Scientist: The target is a YbjN domain-containing protein from Eubacteriales, possibly just one domain of it: MDKDSLMYGMDVLDEINGALEPIGLTVRKLDAEETQGLPVGLIVPTGENPSFSVTCHVLPTHKDQVSTTFVQLFLPLTEPCPEKLEEMERFAKECNSRFLLGTLFVHQDCLSMKYVTALEPTIALEGAHFQAAVFAFLQQAEEIGKKAQALCRGEITLEQALGESAQ

The starting design is a 73-residue minibinder: SAIEARNQKFKDSTEKFAKDALKDNPDLSDDKREEIRDLASSLIKFIEKNPKKLFLILHMIFIFETYVLVIVQ

Computed backbone of the complex, before any changes:
């Protein structure tokens, strides 16, 4: 990634941090050596021992696409569950047809969730809009994550996991 | 050992993802090809340096895959 694109992405992460800080969340930028110079952070609860982390990174844009910036959130919901892959794929498919926000998918044998949003060309996040998207993502991840973990561990069946979501 | 076996699967998956991306996109410039190989090598080194950090490894794998897909787009 070229230097100007990285600096822009890091500035976007700083603005995201500012937008989320009032609601008790912090963007921790990952070390450039760890990310090979990619603009990546983790959204965590503010404090020393965060109980969760969500990947937040700025998608690279070409020079002629500077007018729109995309931000992606990613969260693994389960440990690797290779024996439940078919059930997790089917669970994701049904939930995705019902979601207002985000996408479930199987990644590295883990049920995972992602969300992509576009930002305005000027990096001045109006906190309420982005805060609402992050809260919705986290609430959905918590609710779905409980069901996904139970399914992965064999504590409930696929039909049981979908029954509450069907209504 | 279970951690080592899990992490070997992650490293093998990383190598396969990079190889498939190069194979499926034969028209990539040499600079883009080298960038994909460098990203894969760096992720493998990250996994080796942080063997017990399962969820951080999963985050880094996803980041790697996302950027490779953007490069080949």
């Amino acid at each position: 990634m070229d230097k100007d694109s990285l600096m822009y992405g890091m500035d976007v992460l700083d603005e995201i941090n500012g937008a989320l800080e009032p609601i008790g969340l912090t963007v921790r930028k990952l070390d450039a050596e760890e990310t090979q110079g990619l603009p990546v952070g983790l959204i965590v609860p503010t404090g020393e021992n965060p109980s969760f982390s969500v990947t937040c990174h700025v998608l690279p844009t070409h020079k002629d696409q500077v007018s729109t910036t995309f931000v992606q959130l990613f969260l693994p919901l389960t440990e690797p569950c290779p024996e439940k892959l078919e059930e997790m794929e089917r669970f994701a498919k049904e939930c995705n047809s019902r979601f207002l926000l985000g996408t479930l998918f199987v990644h590295q044998d883990c049920l995972s969730m992602k969300y992509v949003t576009a930002l305005e060309p000027t990096i001045a996040l109006e906190g309420a809009h982005f805060q609402a998207a992050v809260f919705a993502f986290l609430q959905q991840a918590e609710e779905i994550g409980k069901k996904a973990q139970a399914l992965c561990r064999g504590e409930i069946t696929l039909e049981q996991a979908l029954g509450e979501s069907a209504q | 050992s279970a951690i080592e076996a899990r992490n070997q699967k992650f490293k093998d998956s990383t190598e396969k993802f990079a190889k498939d991306a190069l194979k499926d996109n034969p028209d990539l410039s040499d600079d883009k090809r080298e960038e994909i190989r460098d990203l894969a090598s760096s992720l493998i080194k990250f996994i080796e340096k942080n063997p017990k950090k399962l969820f951080l490894i999963l985050h880094m794998i996803f980041i790697f895959e996302t950027y490779v897909l953007v490069i080949v787009q």

What does the site look like?

Colleague: The binder's third helix lies across target strands bearing V40, T55, H57, Q72, F74 and H107. Its first helix reaches the target's Q108 loop, and its second meets target E34 and Q36. All structures and binding outcomes here are computational estimates, and none has been measured.

Scientist: Does F55W+I63V make the binder stick better?

Colleague: Yes, predicted binding improves. In the binder's third helix, the larger W55 keeps target P76 and T78 and extends to E79, while V63 keeps target V40 and trades T55 for H57. Binder E65 also gains a hydrogen bond to target Q108. Either mutation could be responsible, and this mutant becomes the incumbent, our best so far.

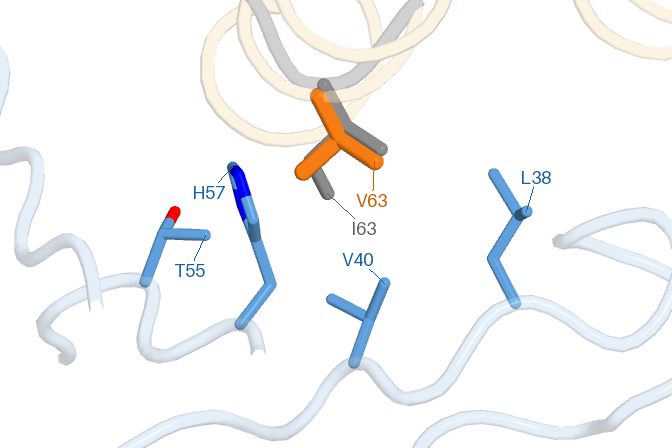
I63V beside target L38, V40, T55 and H57, with the old side chain gray, the new one orange and target residues blue. These views use one predicted model apiece and draw its polar contacts as dashes; only those that persist from model to model count as bonds in the text.

Scientist: Rate F46Y+N50R+M60F as positive, negative or null for affinity.

Colleague: Strongly negative, by prediction. In the incumbent, second-helix F46 rests on target E34, loop residue N50 grazes it, and third-helix M60 meets target T35. The mutant cannot be placed reliably. Three larger side chains might crowd this edge, but there are no trustworthy new contacts to check.

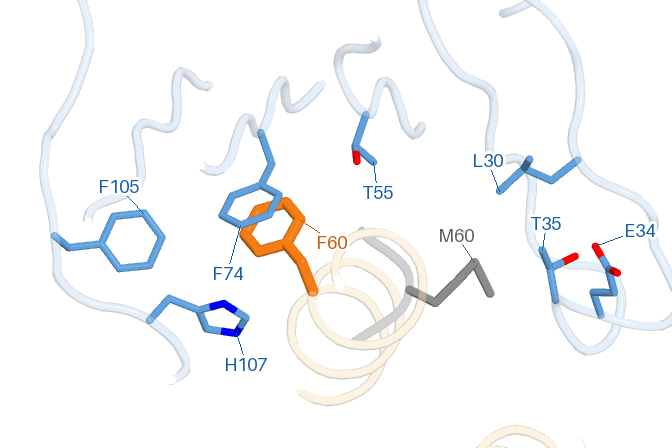
M60F, laid onto the earlier pose, near target L30, E34 and T35.

Scientist: Choose a label for F62W+Y67K: beneficial, detrimental or neutral.

Colleague: Detrimental in the model. Binder W62 still sits among target H57, Q72, F74, F105 and H107 but loses K114. Binder K67 keeps target L38 and gives up the tyrosine's contacts with M1 and P60. Either the bulkier ring or the new charge beside a leucine could be the cost.

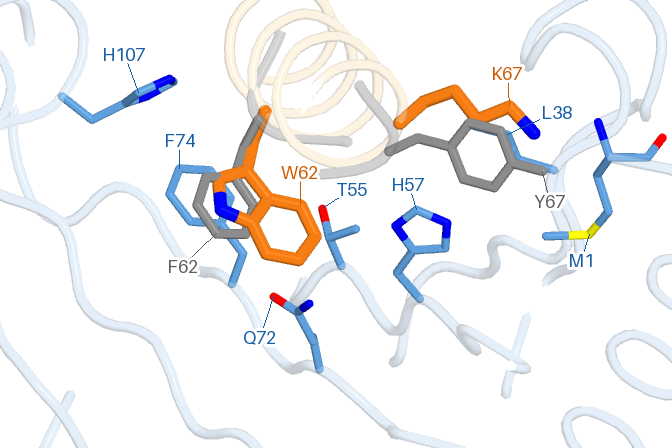
F62W and Y67K with target M1, L38, H57, Q72, F74 and H107.

Scientist: Does L39I help?

Colleague: No, predicted binding stays roughly level. This second-helix position loses its contact with target Q36, while binder F64 picks up target T35, Q36 and L38, perhaps compensating. The incumbent stays.

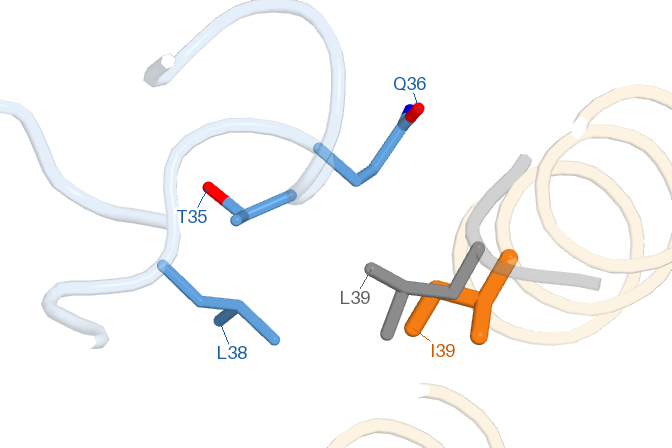
L39I near target T35, Q36 and L38.

Scientist: How would you rate L39F+N50L+V63L?

Colleague: Very negative, the prediction says, and the binder docks differently. Its residue 39 moves from target Q36 to L38, and residue 50 still only brushes target E34. Binder L63 leaves target V40 and H57 and scarcely reaches H107. With the whole pose changed, no single mutation can be blamed.

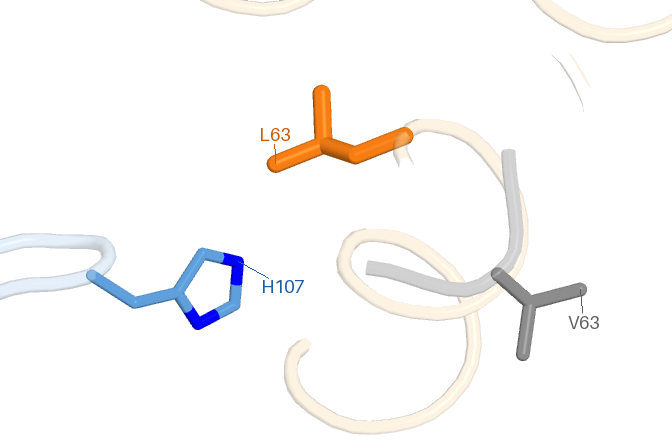
V63L near target H107, with the old binder laid onto the new pose.

Scientist: Which label fits E65R?

Colleague: Detrimental, with a large predicted loss. The binder's glutamate hydrogen-bonds to target H107 and Q108, whereas arginine hardly meets either. Contacts shift further along the helix too, with binder H59 losing target L42 and S53. Glutamate accepts hydrogen bonds and arginine is a longer, positive donor, so this spot probably prefers an acceptor.

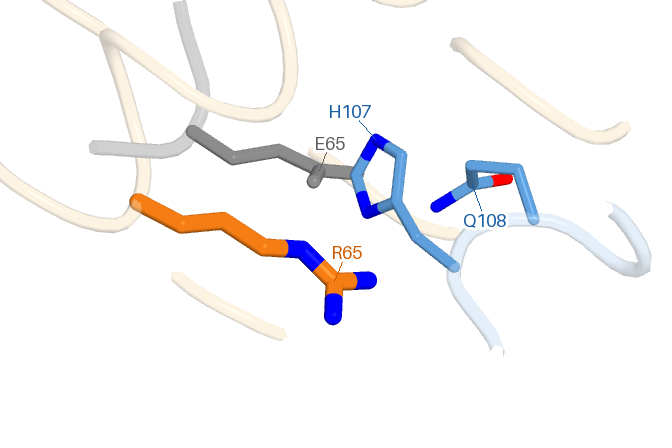
E65R beside target H107 and Q108.

Scientist: Does S13L+I61Q tighten binding?

Colleague: No, it is expected to weaken it greatly. First-helix S13 hydrogen-bonds to target Q108, which leucine cannot do with its side chain. Binder Q61 forms its own bond to Q108 but loses isoleucine's packing against target H107. Swapping the polar and nonpolar roles here seems a poor trade.

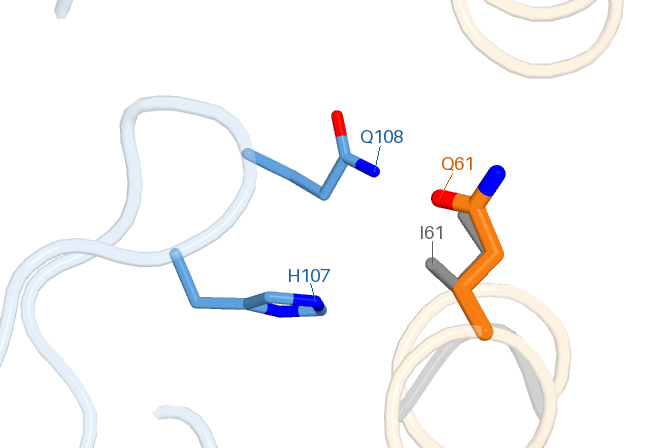
I61Q beside target H107 and Q108.

Scientist: Positive, negative or null for F10A?

Colleague: Negative, as computed. The first-helix phenylalanine lies against target Q108, and alanine is nearly out of reach. Binder E65 also loses its bond to Q108, and binder H59 its contacts with target V54 and the S53 backbone. The ring may help seat the wider interface.

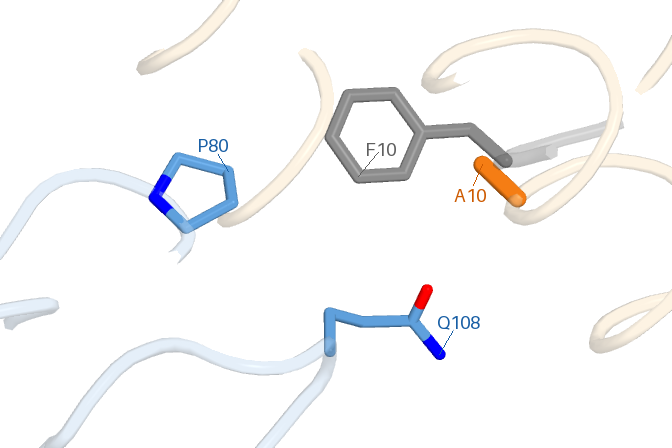
F10A near target P80 and Q108.

Scientist: What label does M60L get?

Colleague: Beneficial, by prediction, so it becomes the incumbent. Binder residue 60 shifts from target T35 to E34, and binder R6 gains target P80, although binder E65 loses its bond to Q108. The less flexible leucine may fit better against this target helix, but the contacts don't settle why.

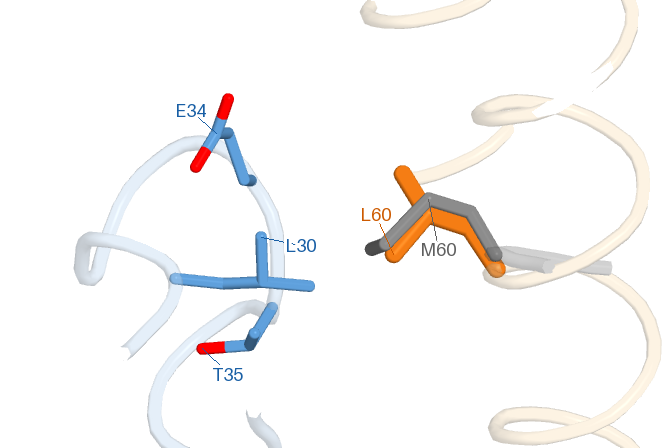
M60L beside target L30, E34 and T35.

Scientist: Is H59L+L60H+T66D an improvement?

Colleague: No, modelled binding worsens. Binder H59 hydrogen-bonds to target S53 and T55 while touching L42, V54 and P76, but leucine only packs against V40 and T55. Binder H60 adds a bond to the target's E34 backbone, and binder D66 bonds to target H57 as well as Q72. Those gains may not repay the loss at 59.

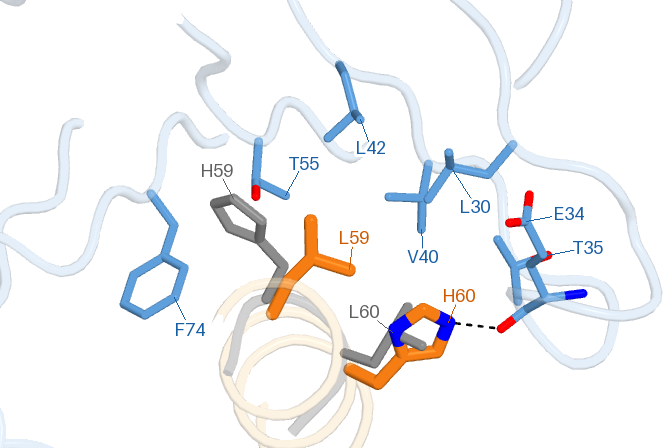
H59L and L60H with target E34, T35, V40, L42 and T55.

Scientist: Your rating for T14S+V63T+Y67Q?

Colleague: Positive in the prediction, giving a new incumbent. First-helix residue 14 has no stable target contact in either form. Binder T63 keeps target V40 but drops H57, and binder Q67 keeps target L38 but drops M1 and P60. Binder E65 gains packing on target H107. The mutated residues touch less than before, so their contacts don't explain the gain.

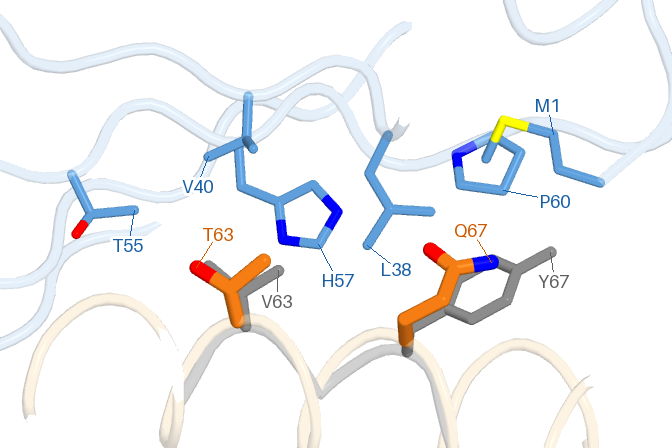
Y67Q and V63T with target M1, L38, V40, H57 and P60.

Scientist: And the label for Q67A?

Colleague: Neutral, as modelled. Alanine still reaches target L38, so the glutamine's amide seems dispensable, though binder S42 loses a hydrogen bond to target Q36. The incumbent keeps Q67.

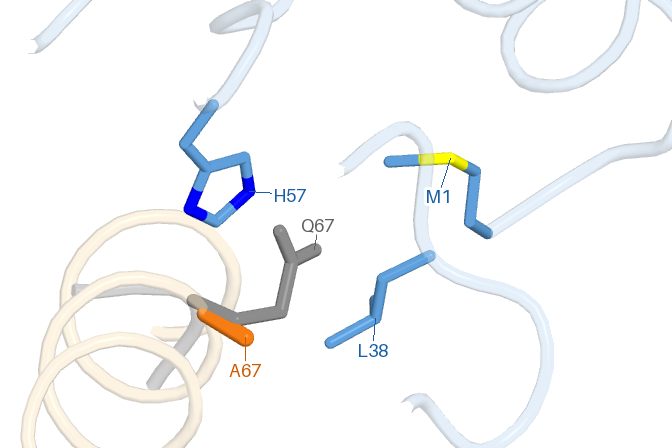
Q67A near target M1, L38 and H57.

Scientist: Does A2E+F62Y+T63I bind better?

Colleague: No, predicted binding is about the same, so the incumbent stands. Binder residue 2 stays clear of the target, Y62 keeps the phenylalanine's partners, target Q72, F74, F105 and H107, and binder I63 adds target T55 to V40. These modest changes appear tolerated together.

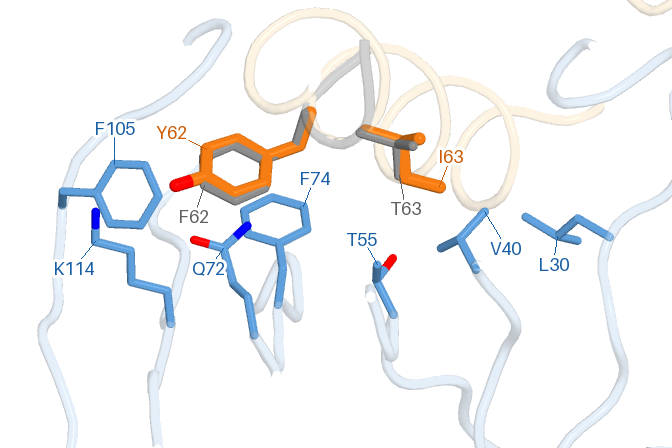
F62Y and T63I with target V40, T55, Q72, F74 and F105.

Scientist: Give me a rating for L60I+Q67S.

Colleague: Negative, the model suggests. Binder I60 still meets target E34, while binder S67 only skims target L38 and H57. Weaker packing on L38 could matter, as could isoleucine's branching close to the helix backbone.

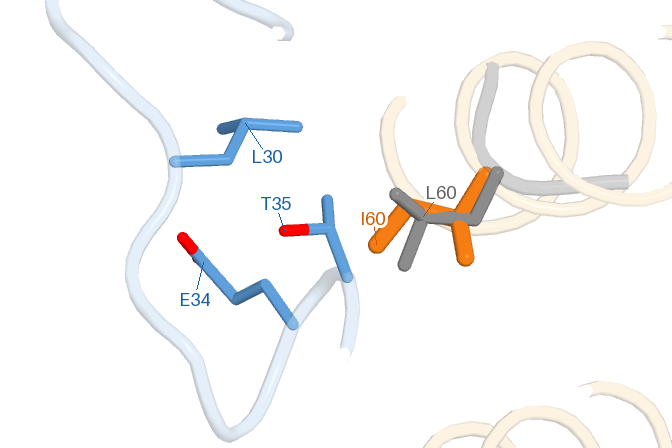
L60I beside target L30, E34 and T35.

Scientist: Beneficial, detrimental or neutral for W55F+L60M+T63I?

Colleague: Predicted to be detrimental. All three restore starting residues. Binder F55 loses target E79, M60 adds target T35, and I63 adds target T55, while binder E65 no longer packs on target H107. This agrees with leucine beating methionine earlier, but it doesn't isolate the tryptophan's worth.

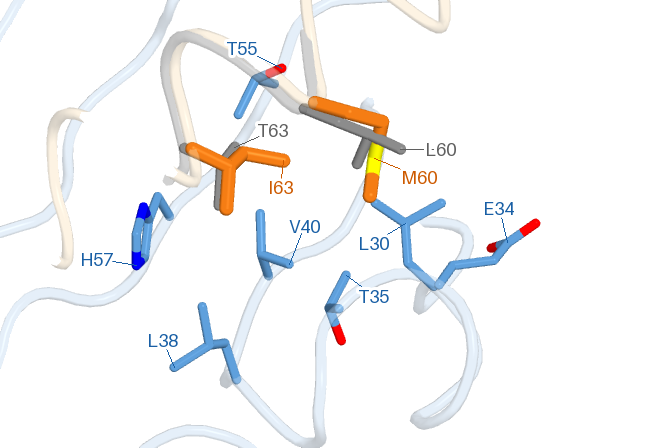
T63I and L60M with target E34, T35, V40 and T55.

Scientist: Does S13F+K49Q+Q67L strengthen binding?

Colleague: No, computed binding falls. Binder F13 packs on target Q108 in place of the serine's hydrogen bond, and neutral Q49 forfeits the binder's salt bridge to target E33. Binder L67 keeps target L38. The lost polar pairings are plausible causes, even though binder T63 gains a bond to target H57.

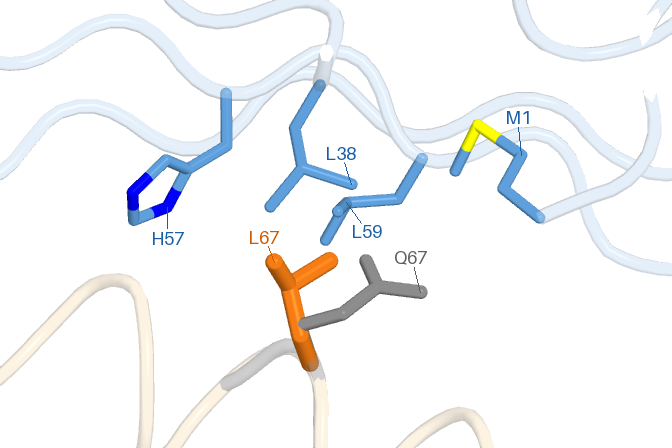
Q67L near target M1, L38, H57 and L59.

Scientist: How does F46H+H59F rate?

Colleague: Strongly negative in the prediction, with a shifted pose. Binder H46 leaves target E34 for Q36 and the E33 backbone. Binder F59 packs on target V40, T55, H57 and F74 but cannot make histidine's side-chain bonds to S53 and T55. Binder L54 also slips off target P80. As with leucine at 59, nonpolar packing seems a poor substitute, though neither mutation comes alone.

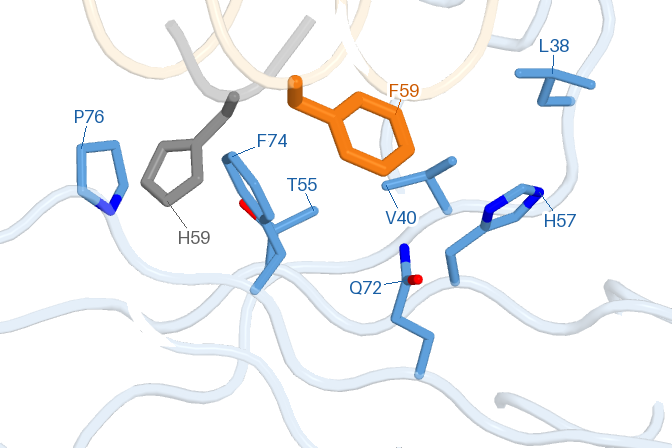
H59F with target V40, T55, H57, F74 and P76.

Scientist: Which design comes out best overall?

Colleague: The one carrying T14S+F55W+M60L+I63T+Y67Q relative to the start. It is predicted to bind far better, with a confidently modelled interface: SAIEARNQKFKDSSEKFAKDALKDNPDLSDDKREEIRDLASSLIKFIEKNPKKLWLILHLIFTFETQVLVIVQ

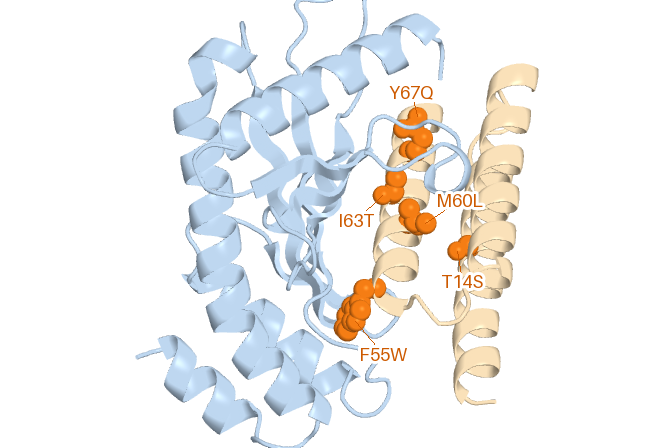
The final complex, with the target pale blue, the binder pale orange and side chains that differ from the start as orange spheres.

Scientist: So what does this target want from a binder?

Colleague: The predictions favor a helix that combines nonpolar packing with well-placed hydrogen bonds. Single mutations give the clearest evidence: glutamate at binder 65 for target H107, phenylalanine at 10 against target Q108, and leucine over methionine at 60 beside target E34.

Combined mutants suggest, less firmly, keeping binder H59 for target S53 and T55, S13 and I61 around target Q108, F46 on target E34, and K49 opposite target E33. They also support tryptophan at binder 55 along target P76 to E79, and phenylalanine or tyrosine at 62 against target F74 and F105. Binder 63 accepts threonine, valine or isoleucine on target V40, and 67 does as well with alanine as with glutamine on target L38.

The predictions discourage arginine at binder 65, stripping the ring from 10, nonpolar replacements at 13 or 59, and enlarging several residues at once around target E34. Extra contacts alone are no guarantee of better predicted binding.